# Reading a nanobody interface with a YjbQ family protein

The target is a YjbQ family protein from Methanosarcina sp., possibly one domain of the full protein.

Target sequence: MPVETREISVTAKEDCGIVNITEMVSEEVENSKIRSGTVTVFCIGSTGAITTMEFELNLSKDVEETLNELIPLNKDYHHHKTWGDFNGGSHLRSLIVGPSLTVPFVEKKLTLGTWQQIVYINFDRIKKVRKIVLQIIGEF

The binder is a 116-residue nanobody (VHH).

Starting sequence: EVQLVESGGGLVQAGGSLRLFCAASGFTVSDYDIAWLRQAPGKRREWVALINPVGKKNYADSVKDRFTISRDNAKNTVSLQMNSLKPEDTAIYFCARKDDVIPPLWGQGTQVTVSS

Predicted starting complex, target first:
Amino acid sequence: MPVETREISVTAKEDCGIVNITEMVSEEVENSKIRSGTVTVFCIGSTGAITTMEFELNLSKDVEETLNELIPLNKDYHHHKTWGDFNGGSHLRSLIVGPSLTVPFVEKKLTLGTWQQIVYINFDRIKKVRKIVLQIIGEF
Amino acid sequence: EVQLVESGGGLVQAGGSLRLFCAASGFTVSDYDIAWLRQAPGKRREWVALINPVGKKNYADSVKDRFTISRDNAKNTVSLQMNSLKPEDTAIYFCARKDDVIPPLWGQGTQVTVSS
Repeated sequence: MPVETREISVTAKEDCGIVNITEMVSEEVENSKIRSGTVTVFCIGSTGAITTMEFELNLSKDVEETLNELIPLNKDYHHHKTWGDFNGGSHLRSLIVGPSLTVPFVEKKLTLGTWQQIVYINFDRIKKVRKIVLQIIGEF
Repeated sequence: EVQLVESGGGLVQAGGSLRLFCAASGFTVSDYDIAWLRQAPGKRREWVALINPVGKKNYADSVKDRFTISRDNAKNTVSLQMNSLKPEDTAIYFCARKDDVIPPLWGQGTQVTVSS
């Protein structure tokens, strides 16, 4: 089964920056030789996440406010004793949301819903350029 | 070659001061979290101070207001100014490069001994 691996670079603001990467993923699928299959979208690093959401400003605010309530970044987590980077909440958010997802595509089109966008979320305490691996597997 | 080398350790009386240095080769210190950790005899290694790529500094509660971490990008070094030293600060001090993607890089350590 053919496999193509691509990388994209995405920058997002610290703490809960959300970037719609749907077009970037779609472009890499379109530029591949694979016509139908799956693309795995994987965030390299343990303080970022990949998921889907409706990408609009009010929901983005709700995401940040909800995460601040459930997993506050300024809480003194046990992890801070390891390195002192004060990113324990960043790691917890990442492992709960998840670093990857797989999206099917048919005839070069991602099988997303109308309001469903692929997003990268930066939970780290700094603005960061993040590498995201796109692994495309399928048939010509 | 990628490495970290600590220096500046020694014997000092309580209340005194000492400055540690961490010299990096093979990578740029401002691209990573750089931390100081210490290990006292019979104890686990504990974090002391950290400076991140944008220059934010964090300190363990036990050393806050006494220790200062600094970065010199021109010399590619990180330093730890230690003031008002106490006998409980006696330890081997290590610097480390921390990153989300690659394994941590450790120096060999430098001994600090604080006599009462």

The site includes a target loop bearing Trp83, Gly84, Asp85 and Phe86, and a second patch around Ile44, Thr47, Asp124, Ile126, Lys128 and Arg130. Numbering runs sequentially along each chain and follows no antibody scheme.

Every structure and binding outcome here is a computed prediction, with no measurement behind it. Each variant mutates the incumbent, meaning the best design so far, and is compared with it.

## 1. p.Leu50Thr

Binder Leu50, in CDR2, rests against target Trp83, Gly84 and Asp85. True or false: p.Leu50Thr is predicted to outperform the incumbent.

Result: False, the two roughly tie. Thr50 still touches Gly84 and hydrogen-bonds to the Trp83 backbone, which may offset the lost nonpolar contact. The starting design stays.

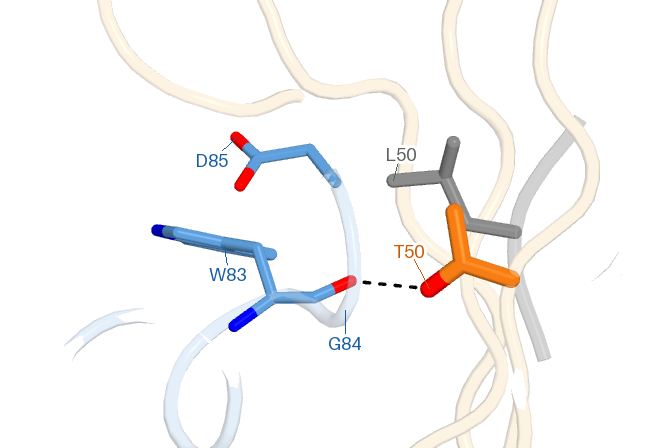
Binder p.Leu50Thr, old side chain in gray and new in orange, with target Trp83, Gly84 and Asp85 in blue. Only one of the repeated predictions is pictured each time, with dashes for its possible hydrogen bonds; the discussion ignores those that don't recur across predictions.

## 2. p.Ala35Pro

Binder Ala35, in CDR1, only grazes target Trp83. Does p.Ala35Pro improve or worsen predicted binding?

Result: It improves it, and the mutation is carried forward. Pro35 packs against Trp83, although binder Leu50 and Ala96 lose their contacts with that residue. Proline's ring probably offers the flat indole a better nonpolar surface than a lone methyl group does.

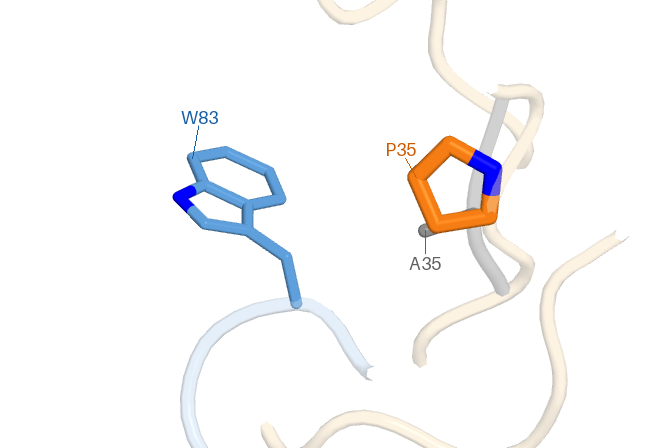
Binder p.Ala35Pro beside target Trp83.

## 3. p.Asn58Tyr + p.Pro104Ala

Binder Asn58, in CDR2, hydrogen-bonds to the backbone of target Gly84 and touches Phe86. Binder Pro104, in CDR3, lies against target Trp83. Classify the variant's predicted effect as affinity-enhancing, affinity-reducing or neutral.

Result: Strongly affinity-reducing, so the incumbent stays. No reliable bound arrangement emerges. Losing either the amide's hydrogen bond or the proline's packing could be responsible.

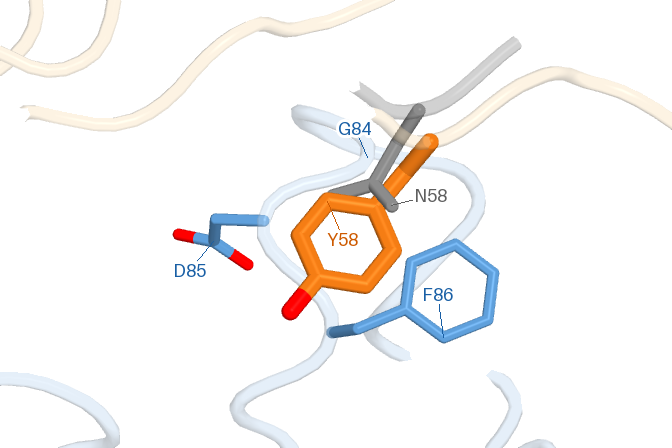
Binder p.Asn58Tyr with target Gly84, Asp85 and Phe86.

## 4. p.Leu50Gly + p.Pro104Leu

Binder Leu50 now contacts target Gly84 and Asp85, while binder Pro104 meets Trp83. Before this pair goes on an order sheet, is it expected to hurt binding?

Result: Yes, predicted binding suffers badly, and neither mutation is kept. The complex is too uncertain to show contacts. Glycine removes a side chain and leucine frees a constrained backbone, so both loops may loosen.

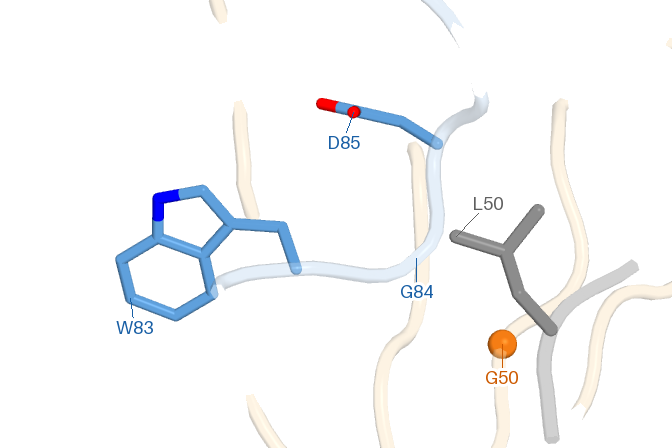
Binder p.Leu50Gly with target Trp83, Gly84 and Asp85.

## 5. p.Lys98Val + p.Val101Ser

In the binder's CDR3, Lys98 packs against target Trp83 and forms a salt bridge with Asp85, while Val101 brushes target Ile44. True or false: this variant is predicted to beat the incumbent.

Result: True, and both mutations are carried forward. Val98 keeps the Trp83 contact without the salt bridge, and Ser101 settles against Ile44. Binder Asp99 gains a salt bridge with target Lys128, and binder Asp100 adds packing with Gly45 and a hydrogen bond to the Ser46 backbone. CDR3 seems to seat better as a whole, though neither mutation can be credited alone.

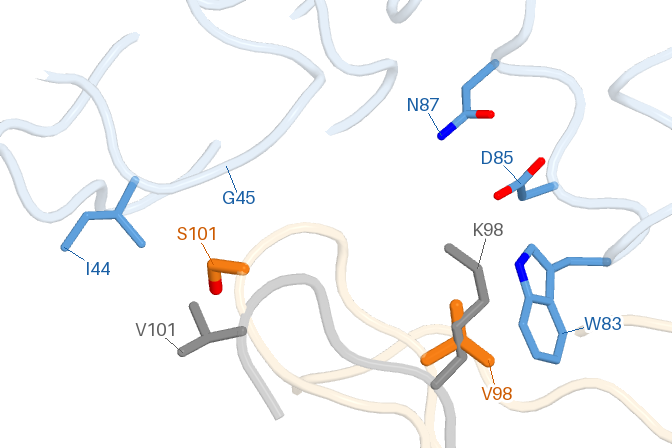
Binder p.Lys98Val + p.Val101Ser with target Ile44, Gly45, Trp83, Asp85 and Asn87.

## 6. p.Asn58Gln + p.Val98Trp

Binder Asn58 engages the target's Gly84 backbone and Phe86, and binder Val98 touches Trp83. Can you tell whether this pair improves or worsens modelled binding?

Result: It worsens it greatly, and the incumbent stands. The nanobody finds no dependable position on the target. Glutamine's extra carbon may misplace the amide, or tryptophan may crowd target Trp83.

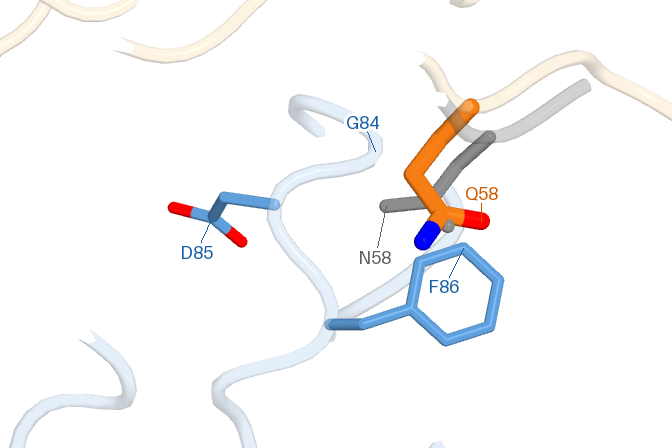
Binder p.Asn58Gln with target Gly84, Asp85 and Phe86.

## 7. p.Leu50Met + p.Pro104Thr

In this incumbent, binder Leu50 touches target Trp83, Gly84 and Asp85, and binder Pro104 flanks Trp83. Is the variant predicted to be affinity-enhancing, affinity-reducing or neutral?

Result: Strongly affinity-reducing, so it is dropped. Again the bound geometry is unresolved. Alanine, leucine and threonine at binder position 104 all accompany this outcome. That suggests the proline matters, perhaps by shaping CDR3, but it is never changed alone.

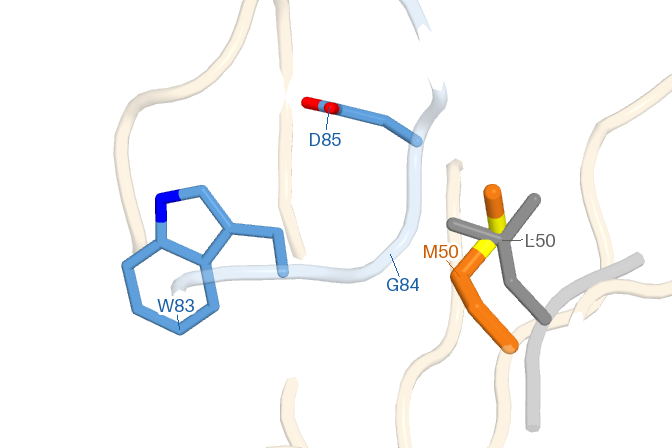
Binder p.Leu50Met with target Trp83, Gly84 and Asp85.

## 8. p.Pro35Ala + p.Asp100Asn

Binder Pro35 lies against target Trp83. Binder Asp100, in CDR3, forms salt bridges with target Lys128 and Arg130, hydrogen-bonds to Thr47 and the Ser46 and Thr47 backbones, and packs against Gly45 and Thr47. It also sits near the like-charged target Asp124. Would ordering this variant mean a loss in predicted binding?

Result: Yes, a large one, and the incumbent stays. Ala35 hardly reaches Trp83. Asn100 touches Thr47 and hydrogen-bonds to it and Asp124, but the salt bridges and backbone bonds disappear. Removing the repulsion probably cannot repay the loss of that network, though the alanine may contribute.

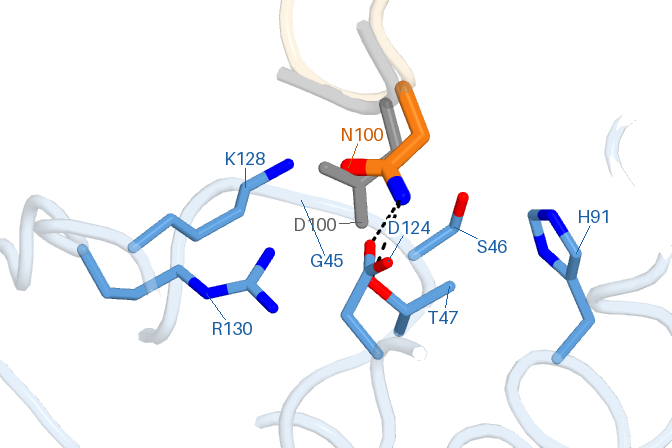
Binder p.Asp100Asn with target Gly45, Ser46, Thr47, Asp124, Lys128 and Arg130.

## 9. p.Asp33Asn + p.Pro35Ala

In CDR1, binder Asp33 sits near the like-charged target Asp85, and binder Pro35 contacts Trp83. True or false: this variant is expected to bind better than the incumbent.

Result: False, they are about level, and the incumbent is retained. Asn33 skims target Asp85 and Ile126, Ala35 barely meets Trp83, and binder Asn52 gains contact with Ile126. Relief of charge repulsion may balance the lost proline packing. Since Ala35 is tolerated here, p.Asp100Asn looks like the main liability in variant 8.

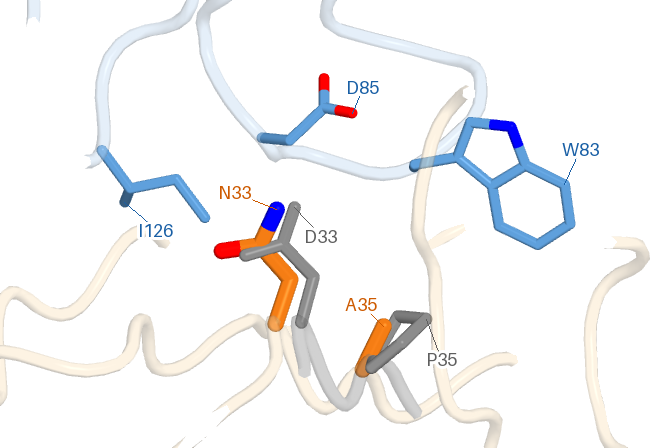
Binder p.Asp33Asn + p.Pro35Ala with target Trp83, Asp85 and Ile126.

## 10. p.Leu50Thr + p.Asn58Lys

Binder Leu50 lies along target Trp83, Gly84 and Asp85, while binder Asn58 bonds to the Gly84 backbone and touches Phe86. Do these mutations improve or worsen computed binding?

Result: They worsen it and are not kept. Thr50 makes the same contacts as in variant 1. Lys58 still touches Phe86 but loses the Gly84 hydrogen bond. Threonine was neutral alone, albeit in the starting design, so the lysine is the likelier cause.

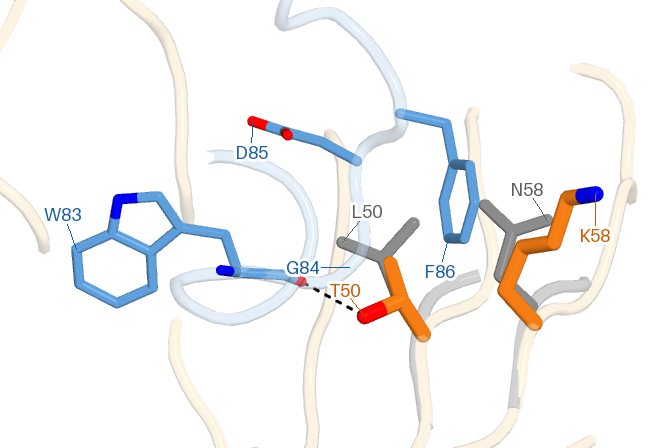
Binder p.Leu50Thr + p.Asn58Lys with target Trp83, Gly84, Asp85 and Phe86.

## 11. p.Asn58Leu + p.Asp99Lys

Binder Asn58 contacts target Gly84 and Phe86, and binder Asp99, in CDR3, forms a salt bridge with target Lys128. Classify the predicted effect on affinity: enhancing, reducing or neutral?

Result: Sharply reducing, so the incumbent holds. No trustworthy complex is obtained. Leucine's side chain cannot hydrogen-bond, and Lys99 would face a like charge on Lys128. Either could disrupt the interface.

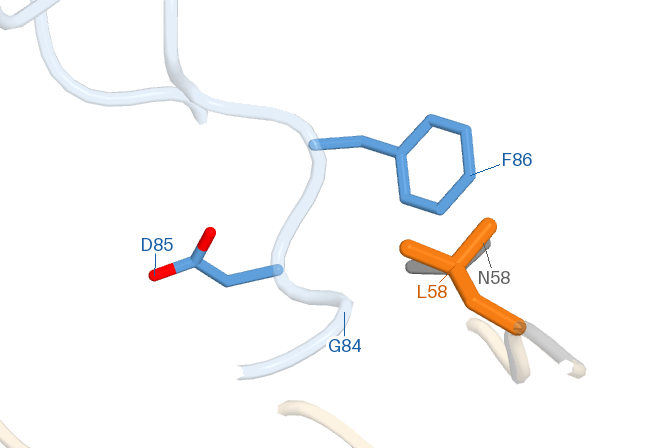
Binder p.Asn58Leu laid onto the incumbent's pose, with target Gly84, Asp85 and Phe86.

## 12. p.Leu50Phe + p.Asp99Glu

Binder Leu50 packs along target Trp83, Gly84 and Asp85, and binder Asp99 pairs with target Lys128. Before ordering this pair, should we expect it to hurt binding?

Result: Yes, predicted binding suffers, and the pair is dropped. Phe50 touches Gly84 and Asp85 but not Trp83, and Glu99 only grazes Lys128. Binder Asp100 gains a hydrogen bond to target Ser46 but loses its Thr47 packing and Lys128 salt bridge. The longer acid may shift CDR3 despite keeping the charge, although the bulky phenylalanine could share responsibility.

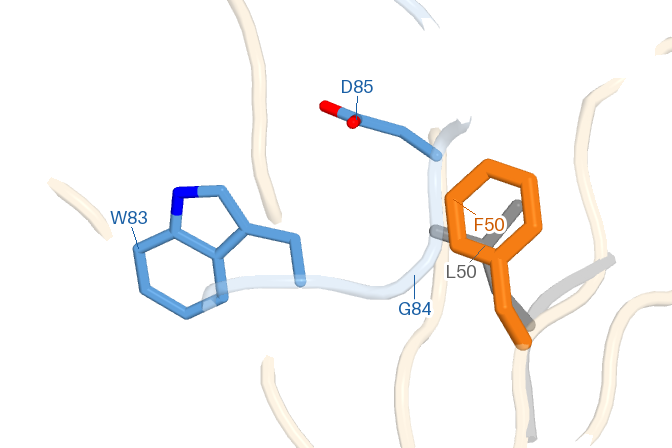
Binder p.Leu50Phe with target Trp83, Gly84 and Asp85.

## 13. p.Pro35Gly

Binder Pro35 presses against target Trp83. True or false: p.Pro35Gly is predicted to outperform the incumbent.

Result: False, it falls far behind, and proline stays. Gly35 makes no lasting contact with the target. The order of proline, then alanine, then glycine is consistent with a need for nonpolar surface against Trp83. Glycine's flexibility may add to the cost.

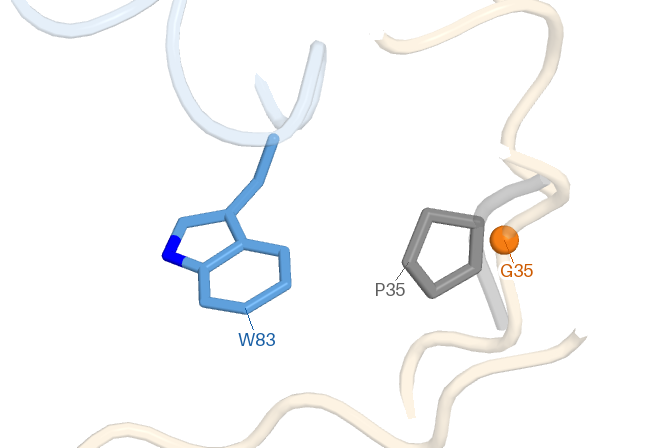
Binder p.Pro35Gly beside target Trp83.

## 14. p.Asn58Tyr

Binder Asn58 hydrogen-bonds to the target's Gly84 backbone and lies against Phe86. Does p.Asn58Tyr alone improve or worsen predicted binding?

Result: It worsens it, and asparagine stays. Tyr58 keeps the Phe86 contact but loses the hydrogen bond, which aromatic packing apparently cannot replace. The decline is milder than in variant 3, which also points toward a role for Pro104, though the incumbents differ.

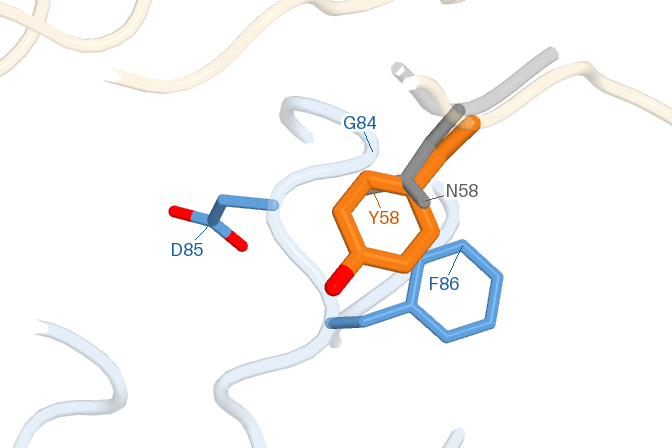
Binder p.Asn58Tyr with target Gly84, Asp85 and Phe86.

## 15. p.Leu50Asn + p.Ser101Gln

Binder Leu50 contacts target Trp83, Gly84 and Asp85, and binder Ser101 touches target Ile44. Classify this variant's predicted effect as affinity-enhancing, affinity-reducing or neutral.

Result: Affinity-enhancing, and both mutations are carried forward. Asn50 touches Gly84 and hydrogen-bonds to its backbone. Gln101 keeps Ile44, adds packing with target Arg130, and hydrogen-bonds to the backbones of Val129 and Lys131. Both amides appear to suit exposed target backbone, with glutamine long enough to reach the strand. Their separate contributions are unknown.

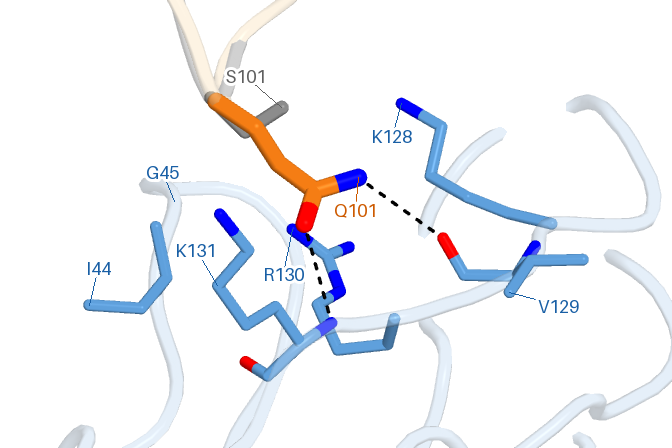
Binder p.Ser101Gln with target Ile44, Gly45, Lys128, Val129, Arg130 and Lys131.

## The resulting design

Variant 15 is the overall best, carrying p.Ala35Pro + p.Leu50Asn + p.Lys98Val + p.Val101Gln relative to the start. It is predicted to bind far better than the starting design, and its interface is modelled with confidence.

Final sequence: EVQLVESGGGLVQAGGSLRLFCAASGFTVSDYDIPWLRQAPGKRREWVANINPVGKKNYADSVKDRFTISRDNAKNTVSLQMNSLKPEDTAIYFCARVDDQIPPLWGQGTQVTVSS

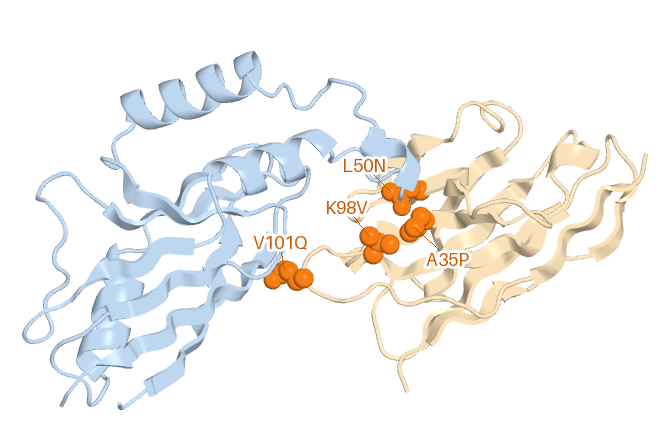
The final complex, target in pale blue and binder in pale orange, with side chains that differ from the start as orange spheres.

## What this target wants from a binder

The predictions favor a nonpolar cradle for target Trp83, built from binder Pro35, Val98 and Pro104 together with framework Leu37, Trp47 and Trp106. Beside it, they favor short amides at binder positions 50 and 58 that bond to the target's Gly84 backbone. The evidence is firmer for Asn58, since threonine and leucine also serve at position 50.

At the second patch, the models favor aspartates at binder positions 99 and 100, facing target Lys128 and Arg130. The best design also has a long amide at binder position 101 that reaches the backbone of target Val129 and Lys131.

The predictions argue against glycine at binder position 35 and against replacing Asn58. On the weaker evidence of paired mutations, they also discourage replacing Pro104, placing tryptophan at 98, reversing or lengthening the acid at 99, and neutralizing Asp100.